# Fitting an antibody to the SH2 domain of SHB

The SH2 domain of mouse SH2 domain-containing adapter protein B (SHB) poses a mixed chemical problem. Its surface sets arginines and lysines beside methionines, polar loops and exposed strand backbone. A binder has to cover the greasy parts while giving new partners to the polar groups it takes away from water.

Target sequence: WYHGAISRSDAENLLRLCKECSYLVRNSQTSKHDYSLSLKSNQGFMHMKLAKTKEKYVLGQNSPPFDSVPEVIHYYTTRKLPIKGAEHLSLLYPV

Starting antibody variable domains: VH: EVQLVQSGAEVKKPGSSVKVSCKASGGSISLYGVSWVRQAPGQGLEWMGVIIPIFGTINYAQKFQGRVTITADESTSTAYMELSSLRSEDTAVYYCARGRKGDNENLGFDYWGQGTLVTVSS VL: NFMLTQPHSVSESPGKTVTISCTRSSGSDGGIIVQWYQQRPGSAPTTVIYDNSKRPSGVPDRFSGSIDSSSNSASLTISGLKTEDEADYYCQSDDSGNYYVVFGGGTKLTVL

In silico complex, binder last:
Amino acid sequence: WYHGAISRSDAENLLRLCKECSYLVRNSQTSKHDYSLSLKSNQGFMHMKLAKTKEKYVLGQNSPPFDSVPEVIHYYTTRKLPIKGAEHLSLLYPV
Amino acid sequence: EVQLVQSGAEVKKPGSSVKVSCKASGGSISLYGVSWVRQAPGQGLEWMGVIIPIFGTINYAQKFQGRVTITADESTSTAYMELSSLRSEDTAVYYCARGRKGDNENLGFDYWGQGTLVTVSS
Amino acid sequence: NFMLTQPHSVSESPGKTVTISCTRSSGSDGGIIVQWYQQRPGSAPTTVIYDNSKRPSGVPDRFSGSIDSSSNSASLTISGLKTEDEADYYCQSDDSGNYYVVFGGGTKLTVL
């Protein structure tokens, strides 16, 4: 699921024909310490920051802090992403 | 086509508060970031803060921290900005601006409201 | 936190090409992603470039954007300059990881 230094557009191309809850992680284009999560939903593509703050990783603003990106991904494999509303997404299908 | 329609001009006294609305036509705001940007007379653009309802994202520029509150009512597709403890230097045009669908990574804007003049005078 | 620096003003003749620069200050170790906004006098800004080089629907292809990673900068280029292009132009980027927006100071384009 980790794709390194691919762009947002490249991530969307990889996800275009994938089913809902398909995802990948890529490097942030604007920070060497941050990552981006790109995922497919029934309403289109979504892109979220995986930001490093005080030696911890947080998805968006409202996730628990984790020691590593793999721990963030593992946590959200079985739990809903921190995304409000009726749509319930988790990280089901690594690309 | 999406339009962002803001509430009308306001005249306020120092020490009071103002609440400006921004209604998105043609769709929900829940999947989009809405930022507030102000422009004092003859000056450049100044970002105040953002809300992205679906991601629970709210963040304010440090200059406005403690004076600004940004909210959204998803049922009416309307965002709000409230600025308290107004001073004469808060006289400006206040714009709302919308980000791209599903974007919790980049805070760029694709549509802008028409602007709301807020005048603070004694 | 970083700053975006733009020239205060630029001018050029109708039909010619103008380039407006936007330089990010030190203090960021990632790449730059820049949007460009046009503001005519008395009007709200409109988006003319996003994601460094992409145009929204309805923006003429004579507007183009580019970045130069080695100089930590972006450029807005307007070819075939028209008098209607006379406006203020703002670059914008965000502060990685902090959900924070930075605008350049703006550039007044005069078409003479």
């Amino acid at each position: 699921w980790y794709h390194g230094a691919i762009s947002r557009s490249d991530a969307e191309n990889l996800l275009r024909l994938c089913k809902e809850c398909s995802y990948l992680v890529r490097n942030s284009q604007t920070s060497k310490h941050d990552y981006s999560l790109s995922l497919k939903s029934n309403q289109g593509f979504m892109h979220m920051k995986l930001a490093k703050t005080k030696e911890k990783y947080v998805l968006g603003q409202n996730s628990p802090p984790f020691d590593s990106v793999p721990e963030v991904i593992h946590y959200y494999t079985t739990r809903k992403l921190p995304i409000k509303g009726a749509e319930h997404l988790s990280l089901l299908y690594p690309v | 086509e999406v339009q962002l329609v803001q509430s009308g001009a306001e005249v306020k006294k120092p020490g009071s508060s103002v609440k400006v609305s921004c209604k998105a036509s043609g769709g929900s705001i829940s999947l989009y970031g809405v930022s507030w940007v102000r422009q004092a007379p003859g000056q450049g653009l100044e970002w105040m803060g953002v809300i992205i309802p679906i991601f629970g994202t709210i963040n304010y520029a440090q200059k406005f921290q403690g004076r600004v509150t940004i909210t959204a009512d998803e049922s009416t597709s309307t965002a709000y900005m409230e600025l308290s403890s107004l001073r004469s230097e808060d006289t400006a045009v206040y714009y709302c601006a919308r980000g791209r669908k599903g974007d919790n990574e980049n805070l760029g804007f694709d549509y802008w409201g028409q602007g709301t003049l807020v005048t603070v005078s004694s | 936190n970083f700053m975006l620096t733009q020239p205060h003003s630029v001018s050029e003749s109708p039909g010619k090409t103008v380039t407006i620069s936007c330089t990010r200050s030190s203090g960021s170790d990632g790449g730059i992603i820049v949007q460009w906004y046009q503001q005519r006098p008395g009007s709200a800004p409109t988006t003319v470039i996003y994601d460094n080089s992409k145009r929204p629907s309805g923006v003429p292809d004579r507007f183009s954007g580019s970045i130069d990673s080695s100089s930590n900068s972006a450029s807005l280029t307007i070819s075939g300059l028209k008098t209607e292009d006379e406006a203020d132009y703002y670059c914008q980027s965000d502060d990685s990881g902090n959900y924070y927006v930075v605008f350049g100071g703006g550039t007044k384009l005069t078409v003479l």

All structures and outcomes here come from computational predictions, not measurements. Numbering is sequential along each chain. Antibody residues are labelled heavy or light, and all others belong to the target. Each design is built from, and compared with, the best so far, called the baseline.

## The heavy-chain loops along the target strand

With heavy Gly56Asp/Gly102Ile/Asn104Glu applied, predicted binding is greatly reduced. In the CDR-H3 loop, heavy Ile102 adds packing against Met46 and heavy Glu104 reaches the Lys49 backbone. In CDR-H2, however, heavy Asp56 loses the glycine's backbone hydrogen bond to Asn62, which may outweigh those gains.

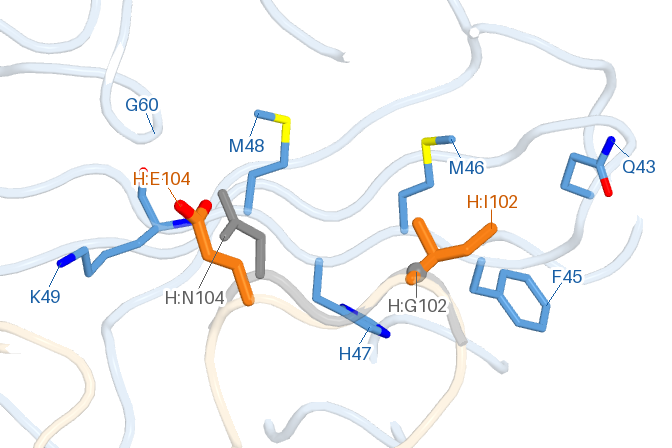
Heavy Gly102Ile/Asn104Glu beside target Met46, His47, Met48 and Lys49, with old side chains gray, new ones orange and target residues blue. Here and below, any dashes link polar atoms that lie close in one sampled model; the description keeps to bonds found in a majority of the models.

When it comes to heavy Ile58Leu/Gly102Ile/Asn104Glu, predicted binding gets better. Heavy Leu58 keeps the backbone bond to Gln61. Heavy Ile102 lies along Gln43 through Met46, where glycine has no side chain to offer, and heavy Glu104 adds a bond to the Lys49 backbone. Both retain their backbone pairing with His47. Fuller coverage of the strand plausibly helps, though no edit is isolated. All three enter the baseline.

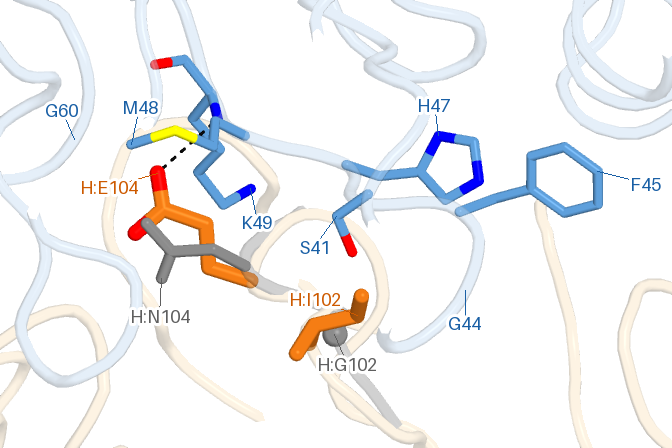
Heavy Gly102Ile/Asn104Glu with target Gly44, Phe45, His47, Met48 and Lys49.

Computationally, the design carrying heavy Phe55Ser and light Asp51Gln binds far less favorably than the baseline. Heavy Phe55 normally rests on Met46, Met48 and Ile83, while light Asp51 only grazes Arg8. The variant cannot be placed reliably, so the loss of aromatic packing is only a likely explanation.

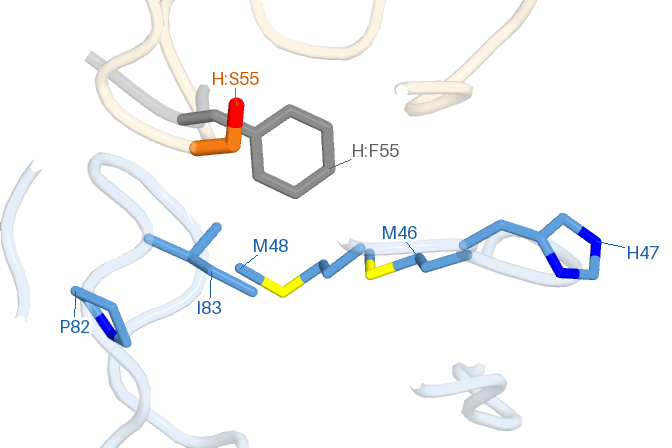
Heavy Phe55Ser with target Met46, Met48 and Ile83.

With heavy Phe55Tyr and light Ser96Glu applied, binding is expected to fall sharply, and again no dependable complex emerges. Tyrosine would bring a hydroxyl into the hydrophobic patch, and glutamate replaces a small serine that hydrogen-bonds to Thr30. Either could be responsible.

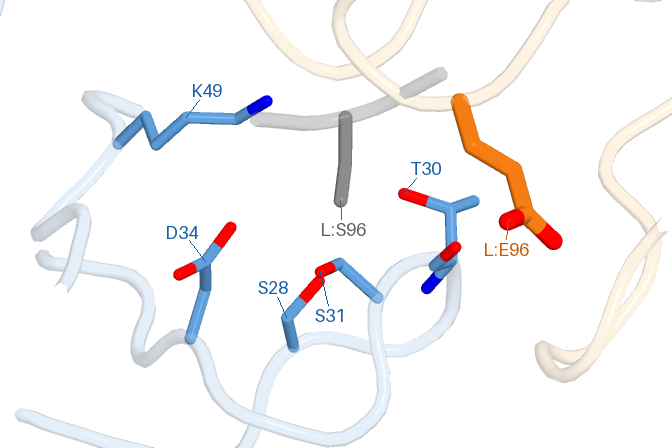
Light Ser96Glu with target Thr30, Asp34 and Lys49.

As for heavy Ile54Phe/Thr57Ile, modelled binding gets much worse. Heavy Phe54 touches Met46, Ile83, Gly85 and Ala86 but gives up the backbone bond to Lys84, while heavy residue 57 still only brushes Gln61. Neighboring backbone bonds to Gln61 and Asn62 also vanish, suggesting that the added bulk unseats the loop.

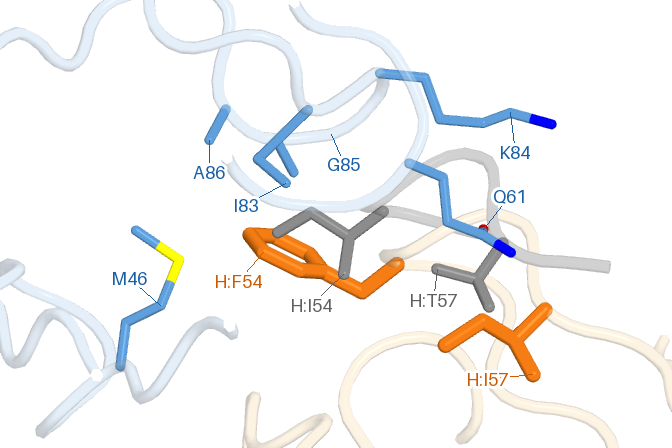
Heavy Ile54Phe/Thr57Ile with target Met46, Gln61, Ile83 and Lys84.

## The strand's flanks and the polar loops

In the model, the design carrying heavy Ile102Tyr and light Asp29His binds comparably to the baseline. Heavy Tyr102 covers the same stretch as isoleucine and adds a hydrogen bond to Gln43, but heavy Leu31 and heavy Lys101 lose contacts there. Light His29 leans on Lys32 just as aspartate does. Gains and losses seem to cancel, and neither edit is kept.

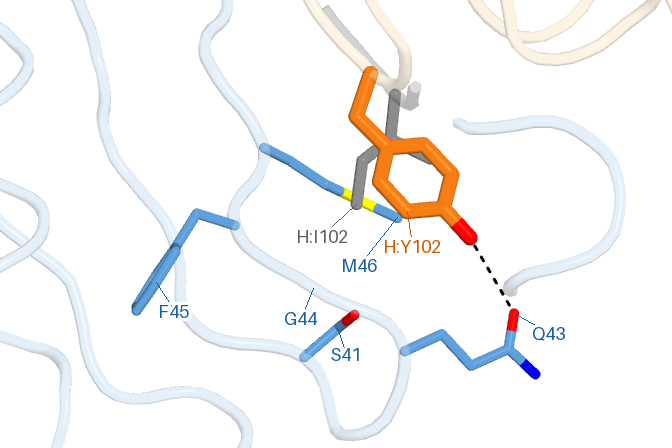
Heavy Ile102Tyr with target Gln43, Gly44, Phe45 and Met46.

With heavy Thr57Asn and light Gly31Ile applied, predicted binding is strongly reduced. Heavy Asn57 makes closer contact with Gln61, but light Ile31 loses the glycine's backbone bond to Gln29, and heavy Gly56 releases Asn62. Glycine permits backbone shapes that branched residues resist, which may matter in this light-chain loop.

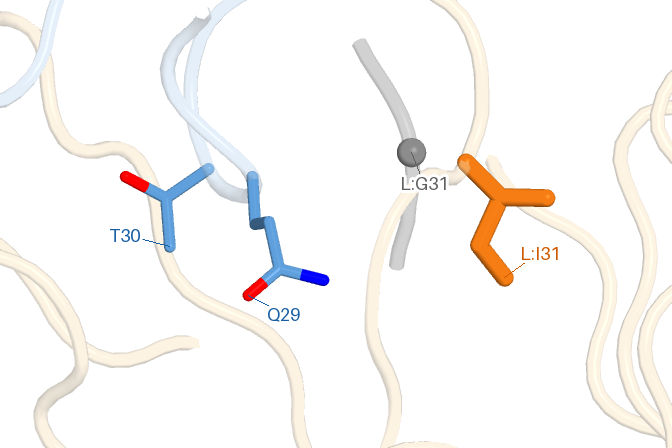
Light Gly31Ile with target Gln29 and Thr30.

Turning to heavy Gly56Asp alone, computed binding gets far worse. The backbone bond to Asn62 disappears, as does the one from heavy Leu58 to Gln61, and the aspartate finds no firm partner. In this setting it appears to disturb CDR-H2, which could also explain the first design's result.

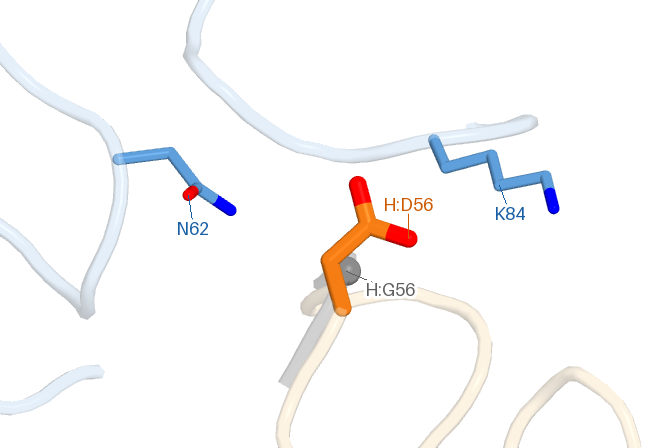
Heavy Gly56Asp with target Asn62 and Lys84.

## Around target Thr30 and Lys49

Computationally, the design carrying light Asp94Phe binds more favorably than the baseline. The aspartate has no stable target contact, and the phenylalanine merely skims Thr30, so direct contacts do not explain the gain. The effect may be indirect: heavy Glu104 gains contacts with Lys49 and Gln61, heavy Ile54 regains Ile83, and CDR-H2 loses its backbone bonds to Gln61 and Asn62. The edit is carried forward.

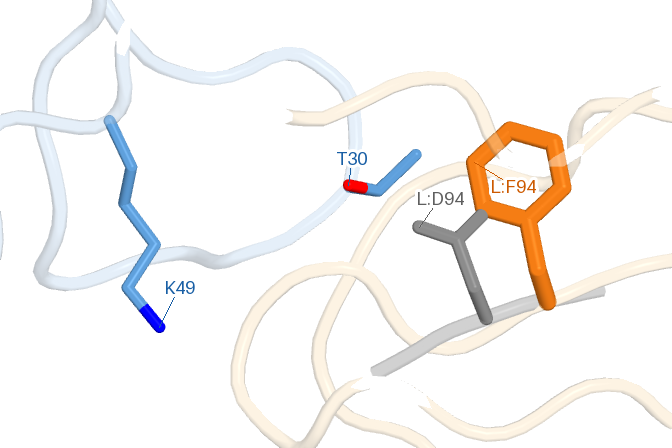
Light Asp94Phe with target Thr30 and Lys49.

With heavy Leu31Tyr and light Gly31Arg/Gly97Trp applied, expected binding drops steeply. Heavy Tyr31 still meets Gln43, and light Trp97 adds packing against Lys49 and Ala51. Light Arg31 touches Lys32 but forfeits the backbone bond to Gln29, a loss shared with isoleucine at that position and a possible contributor.

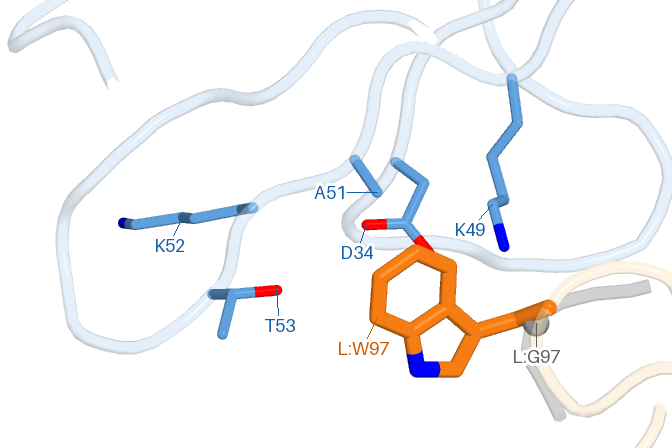
Light Gly97Trp with target Asp34, Lys49 and Ala51.

When it comes to light Gly97Trp alone, predicted binding gets worse, though less severely. The backbone bond to Lys49 survives and the ring reaches Asp34 and Ala51, while heavy Ile102 slips off Phe45. The bulk may compromise the fit elsewhere, and the milder decline suggests that the previous design's other edits add a cost.

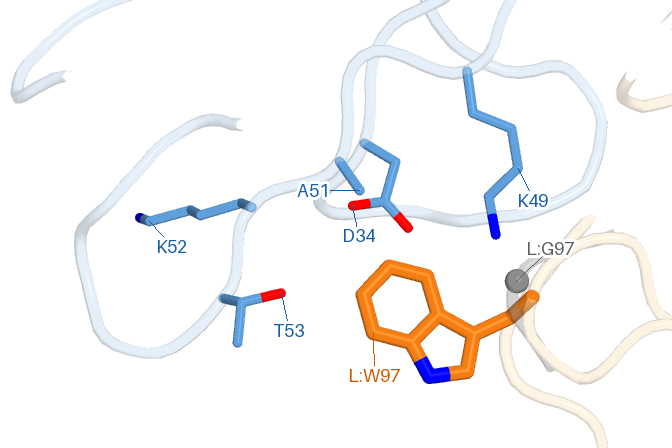
Light Gly97Trp with target Asp34, Lys49, Ala51, Lys52 and Thr53.

In the model, the design carrying heavy Glu104Leu/Glu105Tyr binds far less favorably, with no trustworthy arrangement on the target. In the baseline, heavy Glu104 bonds to Gln61 and the Lys49 backbone, and heavy Glu105 pairs with Arg26 and bonds to Ser36. Removing both carboxylates probably dismantles this polar network.

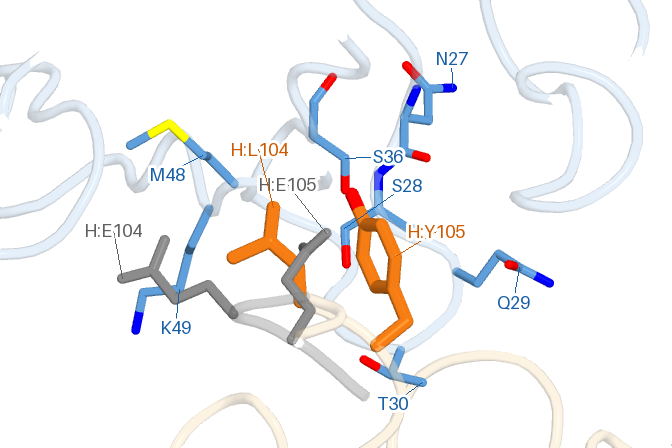
Heavy Glu104Leu/Glu105Tyr laid onto the earlier design's pose, with target Thr30, Ser36, Met48 and Lys49.

## Around target Arg8 and Gln43

With heavy Gly56Asp/Lys101Asn applied, predicted binding is enhanced. Heavy Asn101 trades the lysine's Gln43 contacts for hydrogen bonds to Arg8 and Glu12 on the target helix, and heavy Asp56 now bonds to Asn62.

Why does an edit that is costly alone now appear in a better design? In this baseline heavy Gly56 has already lost its backbone bond, so replacing it may cost less. Alternatively, heavy Asn101 may more than cover the penalty. Both edits join the baseline.

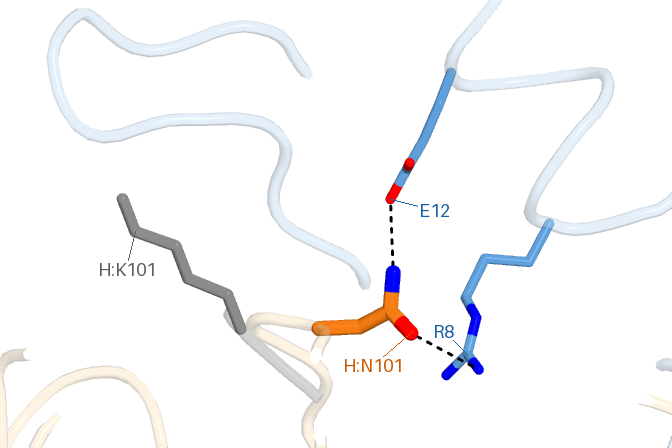
Heavy Lys101Asn with target Arg8 and Glu12, the old binder laid onto the new pose.

As for heavy Asp103Lys, computed binding gets much worse, and the antibody's placement becomes uncertain. The aspartate forms a salt bridge with Arg8 and rests against His47. Lysine reverses the charge, presumably turning attraction into repulsion.

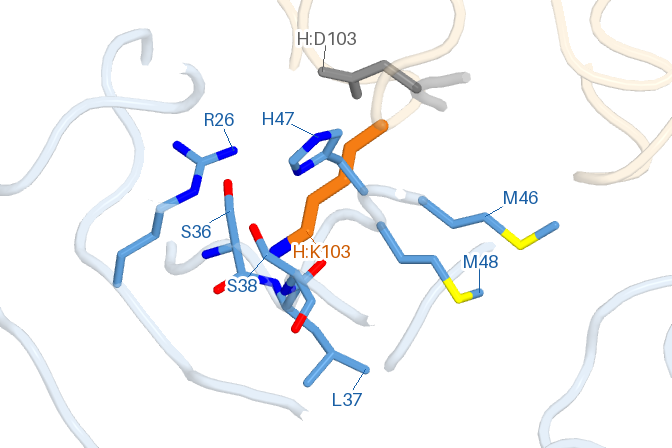
Heavy Asp103Lys laid onto the earlier design's pose, with target Arg26, Ser36, Ser38 and His47.

Computationally, the design carrying heavy Asp103Gln and light Ser28His binds far less favorably and also lacks a reliable structure. Light Ser28 has no lasting target contact to lose, so the missing Arg8 salt bridge is the likelier cause. A neutral amide seems a poor substitute for the acid, although the histidine may contribute.

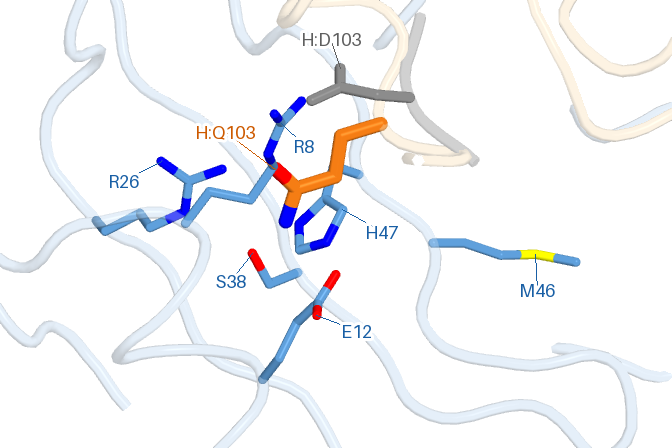
Heavy Asp103Gln laid onto the earlier design's pose, with target Arg8, Arg26 and His47.

With heavy Leu31Asn and light Val34Ala applied, modelled binding is reduced. Heavy Asn31 exchanges packing against Gln43 for a hydrogen bond, which may be worth little in competition with water. Light residue 34 has no consistent target contact in either form, so any effect there is probably indirect. Heavy Asn101 also loses Glu12, and neither edit is kept.

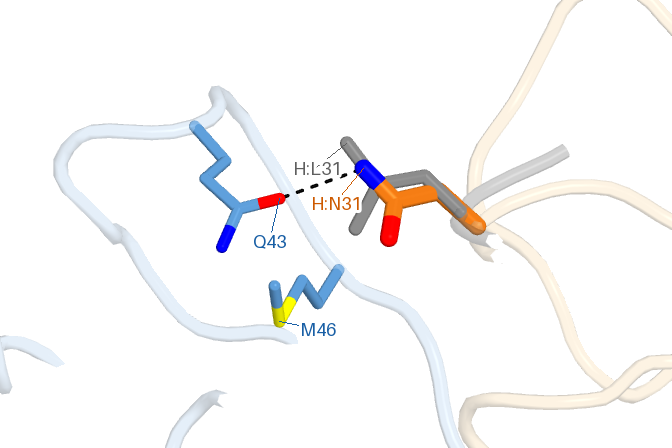
Heavy Leu31Asn with target Gln43 and Met46.

## The whole interface

The best design combines heavy Gly56Asp/Ile58Leu/Lys101Asn/Gly102Ile/Asn104Glu with light Asp94Phe and is predicted to bind far better than the starting antibody.

Final sequences: VH: EVQLVQSGAEVKKPGSSVKVSCKASGGSISLYGVSWVRQAPGQGLEWMGVIIPIFDTLNYAQKFQGRVTITADESTSTAYMELSSLRSEDTAVYYCARGRNIDEENLGFDYWGQGTLVTVSS VL: NFMLTQPHSVSESPGKTVTISCTRSSGSDGGIIVQWYQQRPGSAPTTVIYDNSKRPSGVPDRFSGSIDSSSNSASLTISGLKTEDEADYYCQSFDSGNYYVVFGGGTKLTVL

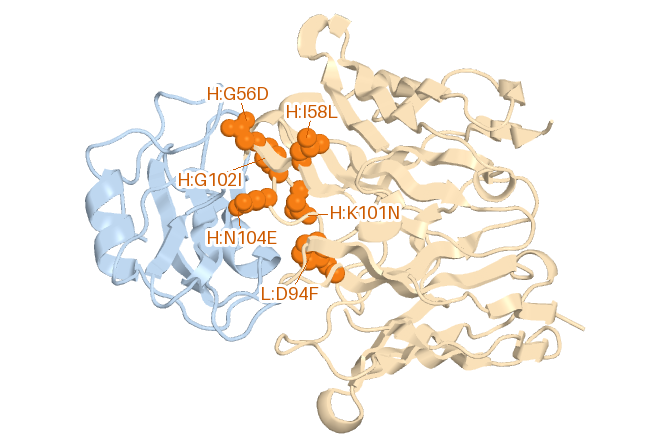
The final complex, with the target pale blue, the binder pale orange and side chains that differ from the start as orange spheres.

The predictions favor a CDR-H3 that pairs its backbone with His47, covers the strand with isoleucine or tyrosine at heavy 102, and offers acids at heavy 103 to 105 to a basic surface. The clearest case is heavy Asp103 facing Arg8. They also favor heavy Ile54 and heavy Phe55 on the hydrophobic patch around Ile83, glycine at light 31 beside Gln29 and, less certainly, serine at light 96 beside Thr30.

Some preferences depend on the surroundings. Light Phe94 helps with little direct contact, and heavy Asp56 is favored only in the later baseline, together with heavy Asn101 reaching Arg8 and Glu12.

The predictions argue against removing or reversing the CDR-H3 negative charges and against tryptophan at light 97. Combined edits also warn against polarity at heavy 55 and extra bulk at heavy 54 or light 31, where larger side chains come with lost backbone hydrogen bonds.